The target was a cold-shock protein from Streptomycetaceae.

Target sequence: MSYDNKAEGQVKWFNSEKGFGFIAQDSEPDKPLPDVFVHYSAIIVEPGKYRELVDGQRVRFLITRGQKGLQAEEVEPLSKPVQGAHHRH

Starting minibinder: PSEEVVRAGRRMARLLLRDFSDRDLEEQIRELRRYRRELERERRRASREAREQISANILFVSTFISVFEEELRRRRRRQ

Folding the sequences together gives this model.
């Protein structure tokens, strides 16, 4: 049975060659939250897309209560990379 | 809390290293050490509340580094 604990944040960095990285959670200044580990297998992708993220990308994700918020699951990209950057990581 | 962070970090690091070559481990240790240094700098400028959260992140990253370094040493001893 899955637990719903939806969070949002920005990808701090993601190494697409090795398939992991960290997400900076959105938080209030007086209630800081830790960075959350993401493995590529947790990324929800459209058909024909690679399971990867880019630095700064907005994401929504599930944090399971049994994991204390250390690992993201069901990671959903919320925005496209800025077109002016024209690069991949 | 600290034990839980370390336990989770070990579990995740062990899953990752199964697919890593020795060169991959060396590269990832360097990248994780760079990330840890960035966290340490951020911690020095942070409020008291933020320091606790950043310290938990540093512990988690340090656990990854430790597991990767141990595995690399193990592989080199066997060769």
């Amino acid at each position: 049975m899955s637990y719903d604990n939806k969070a949002e944040g920005q990808v701090k960095w993601f190494n697409s060659e090795k398939g992991f990285g960290f997400i900076a959670q959105d938080s209030e200044p007086d209630k800081p939250l830790p960075d959350v580990f993401v493995h590529y297998s947790a990324i929800i992708v459209e058909p024909g897309k690679y399971r990867e993220l880019v630095d700064g990308q907005r994401v929504r994700f599930l944090i399971t209560r049994g994991q204390k918020g250390l690992q993201a699951e069901e990671v959903e990209p919320l925005s496209k990379p800025v077109q002016g950057a024209h690069h991949r990581h | 809390p600290s034990e839980e962070v370390v336990r989770a970090g070990r579990r995740m690091a062990r899953l990752l290293l199964r697919d890593f070559s020795d060169r991959d481990l060396e590269e990832q240790i360097r990248e994780l050490r760079r990330y840890r240094r960035e966290l340490e700098r951020e911690r020095r400028r942070a409020s008291r509340e933020a320091r606790e959260q950043i310290s938990a992140n540093i512990l988690f990253v340090s656990t990854f580094i430790s597991v990767f370094e141990e595995e690399l040493r193990r592989r080199r001893r066997r060769q």

All structures and binding effects here were computed, not measured, and may be mistaken.

The E31Q form of the binder was predicted to grip the target more tightly. Glu31, on helix 2, had formed a hydrogen bond with the target's Asn15. Gln31 kept that bond and also lay against the target's Trp13. A neutral amide probably suited the edge of an aromatic surface better than a carboxylate, which is costly to withdraw from water. This variant became the parent, the design on which further substitutions were made.

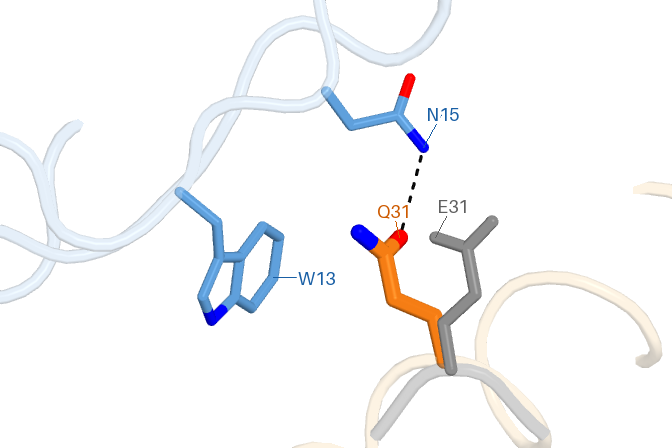
E31Q beside the target's Trp13 and Asn15, with the old side chain in gray, the new one in orange and target residues in blue. Only one of the repeated predictions is pictured each time, with dashes for its possible hydrogen bonds; the text counts only contacts that most of the models share.

Engineered into the parent, A50F greatly loosened predicted binding. Both the alanine and the phenylalanine at this helix 3 position rested on Pro32 in a target loop, so the contacts alone did not explain the loss. A broad, rigid ring may have been hard to fit so close to the loop. Ala50 stayed.

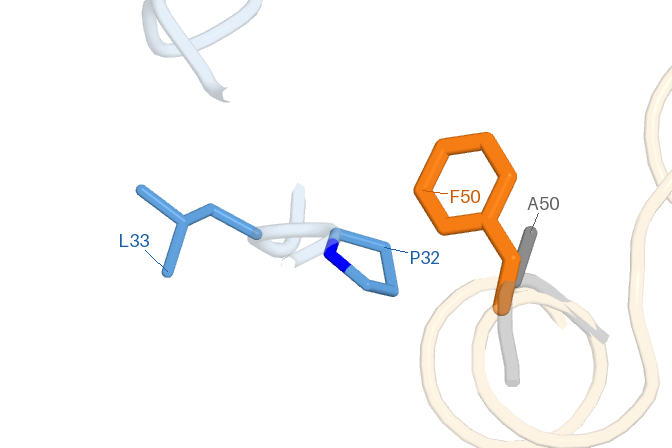
A50F with the target's Pro32 and Leu33.

For E49A and Q53A together, predicted binding moved upward. On helix 3, Ala49 kept the glutamate's contact with the target's Pro32, while Ala53 kept the glutamine's contacts with Pro32 and Pro34 and added Leu33. Replacing long polar side chains with methyl groups may have let the helix settle against this nonpolar stretch of loop. Neither substitution was tested alone, so neither could be credited separately. Both were carried forward.

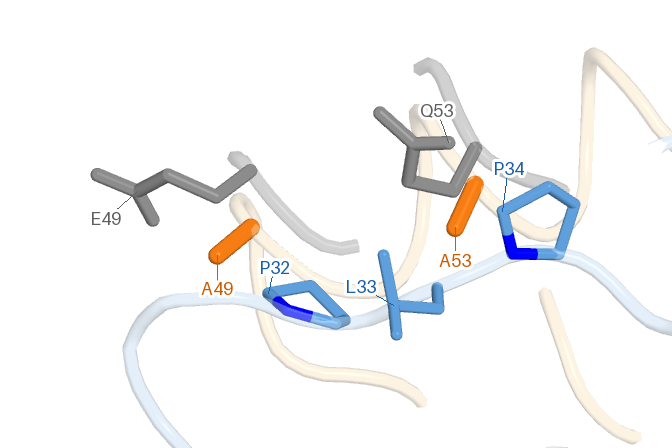
E49A and Q53A with the target's Pro32, Leu33 and Pro34.

When introduced into this parent, D24N and Y35F severely impaired predicted binding. On helix 2, Asp24 had made a salt bridge with the target's Lys18, and Tyr35 had lain against the target's Lys12, Trp13 and Phe22 while hydrogen bonding to its Asp35. The variant could not be placed reliably on the target, leaving its contacts unknown. Loss of the charge, the hydroxyl or both could have been responsible, and the pair was dropped.

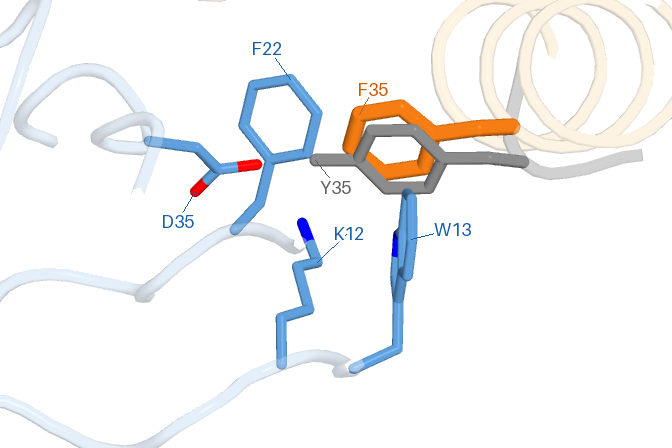
Y35F with the target's Lys12, Trp13, Phe22 and Asp35.

The variant carrying E4D and N57S was expected to hold the target about as tightly as the parent. Glu4, on helix 1, had only grazed the target's Lys68 and Leu70, and Asp4 made no lasting contact. On helix 3, Ser57 gave up the asparagine's packing against the target's Pro34 and Asp35 but kept the hydrogen bond to the Asp35 backbone. That bond, and a new contact between the binder's Val61 and the target's Phe22, may have limited the cost. The parent was retained.

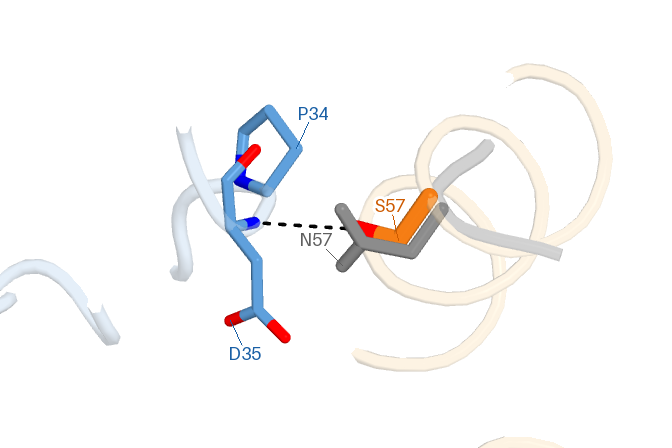
N57S with the target's Pro34 and Asp35.

Built into the parent, L39F sharply weakened modelled binding. Leu39, on helix 2, had just brushed the target's Lys12 and Asp35, whereas Phe39 pressed against both. These charged residues were partners of the binder's Glu42 and Tyr35, and the ring may have crowded them or screened them from water without offering a polar partner in return. Leu39 was kept.

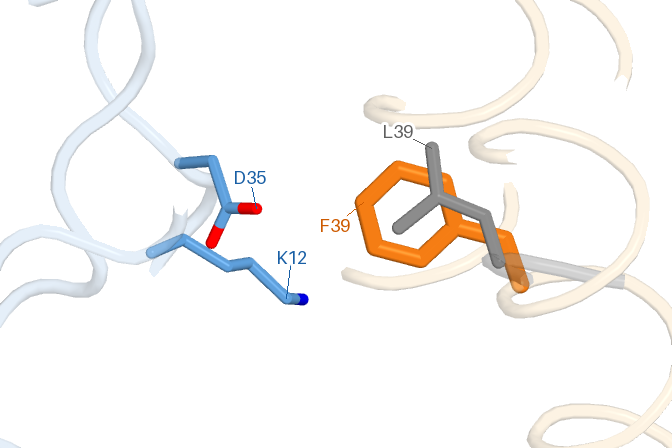
L39F with the target's Lys12 and Asp35.

With A49L, predicted binding stayed about level. Leucine touched the target's Pro32 as alanine had, and its extra carbons found no new partner. This spot on helix 3 appeared to have room for a larger side chain but little to offer it, and Ala49 remained.

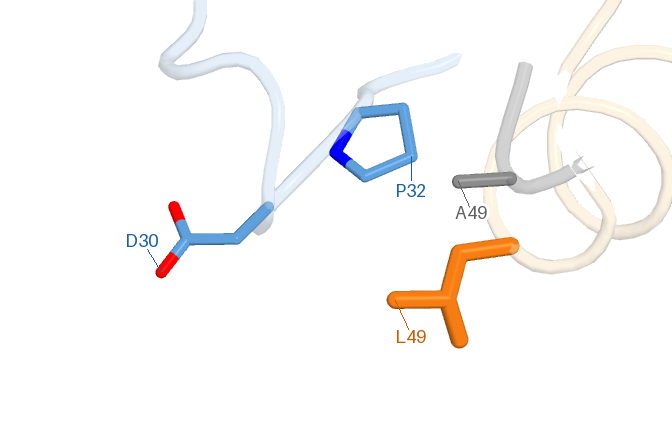
A49L with the target's Asp30 and Pro32.

Introduced together, R11H and F64K greatly impaired computed binding. Arg11, on helix 1, had hydrogen bonded to the target's Gln67, and Phe64, on helix 3, had rested on the target's Phe37. No dependable bound arrangement emerged for the variant. Putting a charge against an aromatic patch was a plausible cause, but shortening Arg11 could also have contributed. Neither substitution was kept.

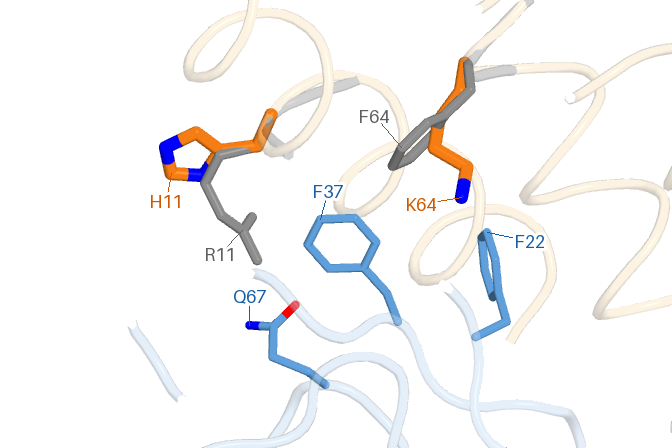
R11H and F64K, laid onto the parent's pose, with the target's Phe22, Phe37 and Gln67.

The E42W form was predicted to grip the target far less tightly. Glu42, on helix 2, had formed a salt bridge with the target's Lys12, while Trp42 only skimmed Lys12, Leu33 and Asp35. The binder's Ala49 also lost touch with the target's Pro32, as did Ala53 with Leu33. The tryptophan seemed to sacrifice a charge pair and disturb the nearby loop without packing well itself. Glu42 stayed.

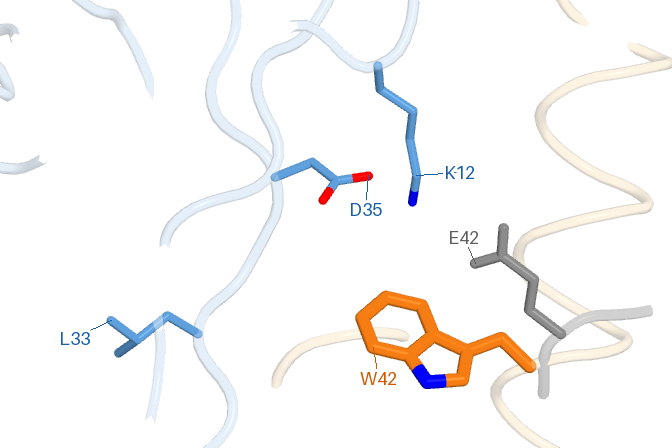
E42W with the target's Lys12, Leu33 and Asp35.

Engineered into the parent, Q28S tightened predicted binding. Gln28, on helix 2, had lain against the target's Lys18 and Phe20, and Ser28 touched only Phe20. Meanwhile the binder's Glu27 gained a salt bridge with Lys18, and its Leu16 reached the target's His39. The shorter side chain may have freed the lysine to pair with the glutamate and allowed a closer fit. This variant became the parent.

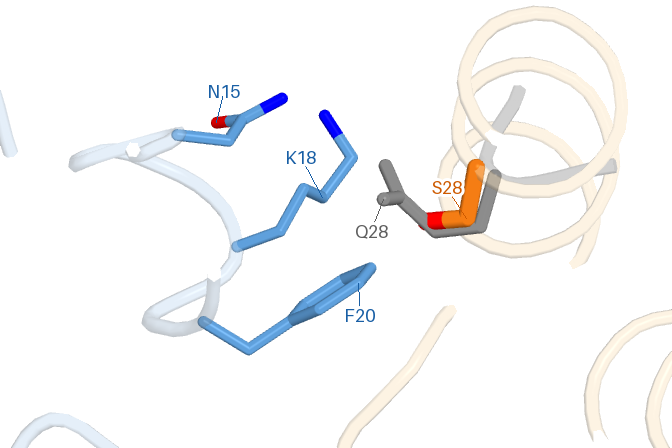
Q28S with the target's Asn15, Lys18 and Phe20.

For L15E, computed binding showed no clear shift. Neither residue at this helix 1 position made a persistent contact with the target, which probably explained why a charge was tolerated. Nearby, the binder's Met12 exchanged the target's Phe37 for Gln67, and Leu16 lost its contact with the target's His39, at no evident net cost. The substitution was not carried forward.

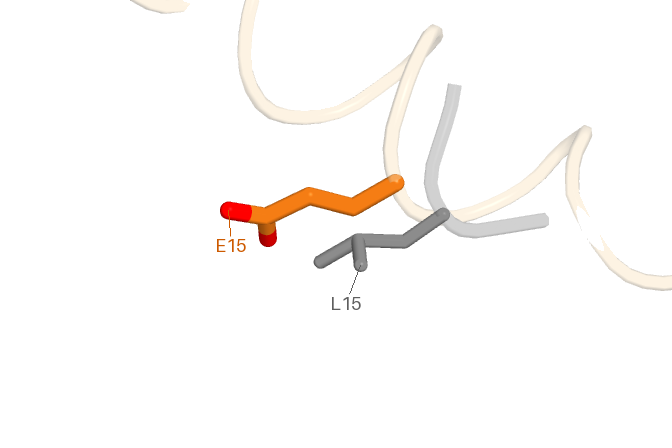
L15E, with no target residue close enough to be drawn.

When introduced into the parent, A8V had little effect on predicted binding. Ala8, on helix 1, had scarcely reached the target's Gln67, whereas Val8 sat against both Gln67 and Leu70. Added contact with this loop apparently counted for little, or was offset by valine's weaker preference for helices. The parent was unchanged.

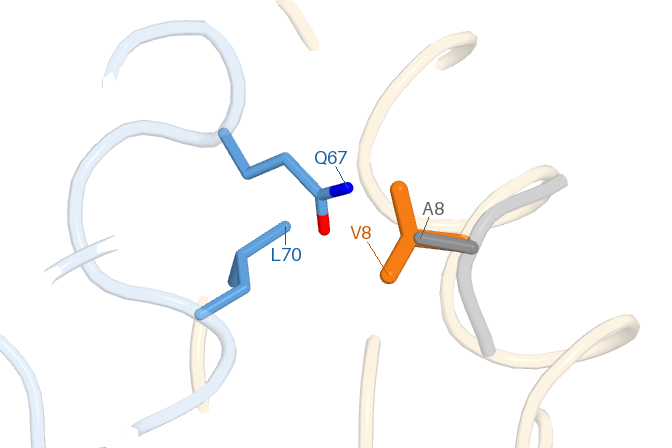
A8V with the target's Gln67 and Leu70.

The variant combining A8V and N57S was modelled as gripping the target about as firmly as the parent. Here Val8 leaned on the target's Leu70 alone. Ser57 again lost the packing against the target's Pro34 and Asp35 and preserved the hydrogen bond to the Asp35 backbone, suggesting that a small polar side chain could suffice there. Neither substitution was adopted.

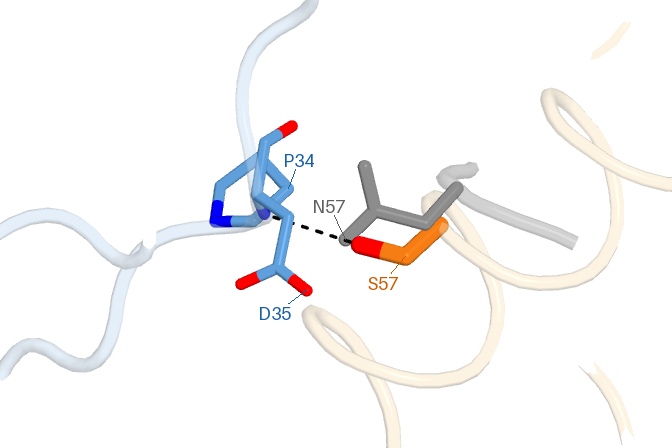
N57S with the target's Pro34 and Asp35.

Placed in the parent, V61A roughly preserved predicted binding. Val61, on helix 3, had touched the target's Phe22, and Ala61 had no stable contact, while the binder's Gln31 gained packing against the target's Asn15. The valine was perhaps dispensable because the parent's Tyr35 and Phe60 also covered Phe22. With nothing gained overall, Val61 stayed.

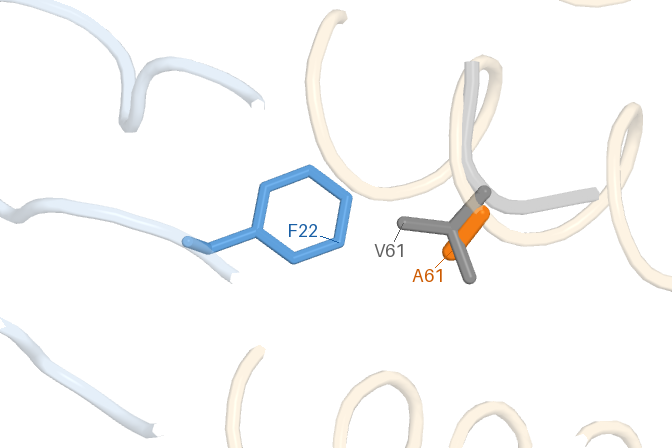
V61A with the target's Phe22.

With A50M, predicted binding held about steady. Met50 rested on the target's Pro32, just as alanine did. Set beside the large loss with A50F, this suggested that shape mattered more than size alone, since a flexible methionine can bend away where a rigid ring cannot. Ala50 was retained.

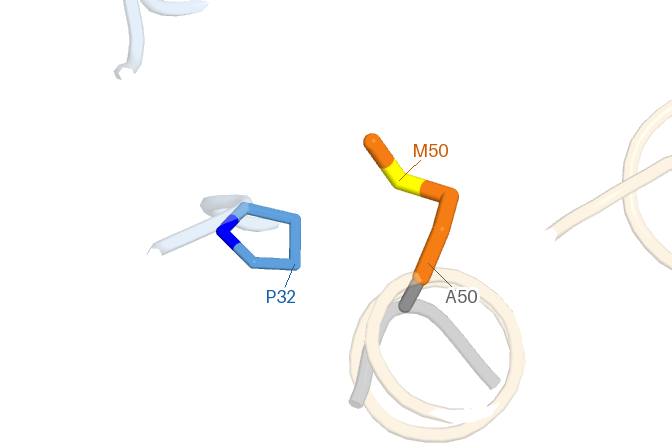
A50M with the target's Pro32.

When introduced into the parent, F64Y impaired modelled binding. Tyr64 still lay against the target's Phe37, but the binder's Met12 lost its contact with that ring, and Glu4 no longer rested on the target's Lys68. The added hydroxyl may have been poorly accommodated in nonpolar surroundings and nudged helix 1. The Met12 change was unlikely to be the whole cause, as the L15E variant had tolerated losing the same contact. Phe64 was kept.

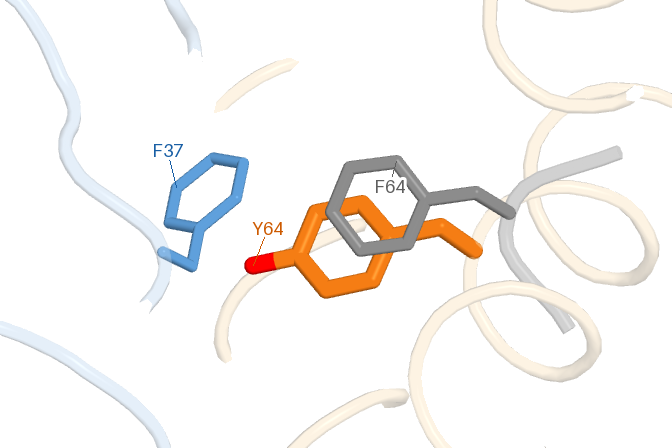
F64Y with the target's Phe37.

The E4H form was expected to hold the target about as tightly as the parent. Glu4 had both touched the target's Lys68 and formed a salt bridge with it, and His4 kept only the packing. A charge pair near the end of helix 1, probably well exposed to water, seemed to add little. Glu4 remained.

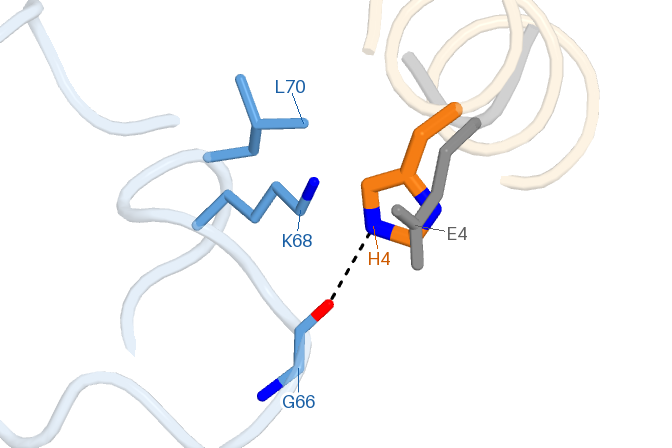
E4H with the target's Gly66, Lys68 and Leu70.

Engineered into the parent, M12V left predicted binding essentially intact. Met12, on helix 1, had reached the target's Phe37 and Gln71, while the shorter valine touched only Phe37. A smaller nonpolar side chain appeared adequate here, but it brought no advantage and was not adopted.

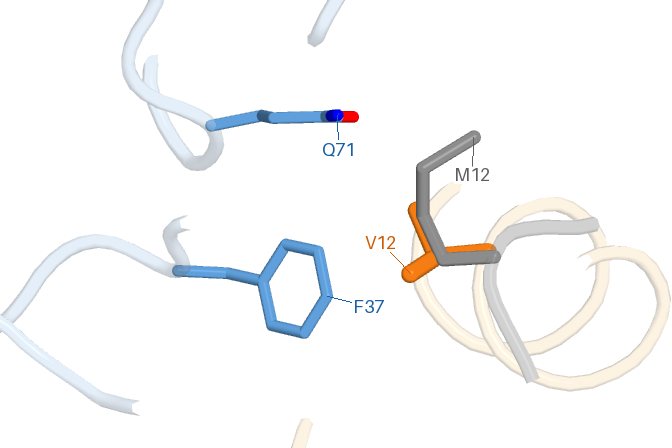
M12V with the target's Phe37 and Gln71.

The best design overall was the parent established by Q28S. It carried Q28S, E31Q, E49A and Q53A, and was predicted to bind far better than the starting minibinder.

Final sequence: PSEEVVRAGRRMARLLLRDFSDRDLEESIRQLRRYRRELERERRRASRAAREAISANILFVSTFISVFEEELRRRRRRQ

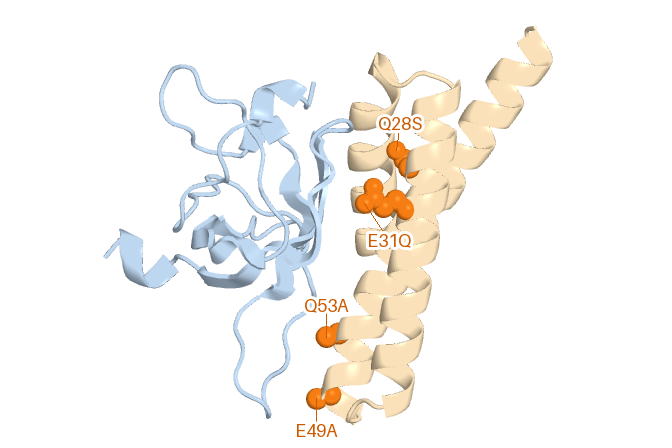
The whole final complex, with the target in pale blue, the binder in pale orange and the side chains that differ from the start as orange spheres.

Taken together, the predictions favored a binder that covered the aromatic face of the target's strands, formed by Trp13, Phe20, Phe22 and Phe37, with nonpolar and aromatic side chains. The binder's Met12, Leu16, Phe20, Leu32, Tyr35, Phe60 and Phe64 supplied most of that cover, although positions 16, 20, 32 and 60 were never varied and Tyr35 was changed only alongside Asp24. Phenylalanine was preferred to tyrosine at position 64, while smaller nonpolar residues sufficed at 12 and 61.

Around that face, the predictions favored acidic partners for the target's lysines, with Glu42 at Lys12 and with Asp24 and Glu27 at Lys18. They also favored a neutral amide at binder position 31, a small serine at 28, and the pair of alanines at 49 and 53 beside the target's loop from Pro32 to Pro34. Either asparagine or serine at binder position 57 could supply the hydrogen bond to the target's backbone, and the substitutions tried at 4, 8 and 15 made little difference.

The changes to avoid, by these predictions, were large aromatic rings at binder positions 39, 42 and 50, a hydroxyl on the ring at 64, and the paired substitutions D24N with Y35F and R11H with F64K. Added bulk never improved predicted binding. The gains came from shortening or neutralizing side chains around the aromatic face while keeping it covered.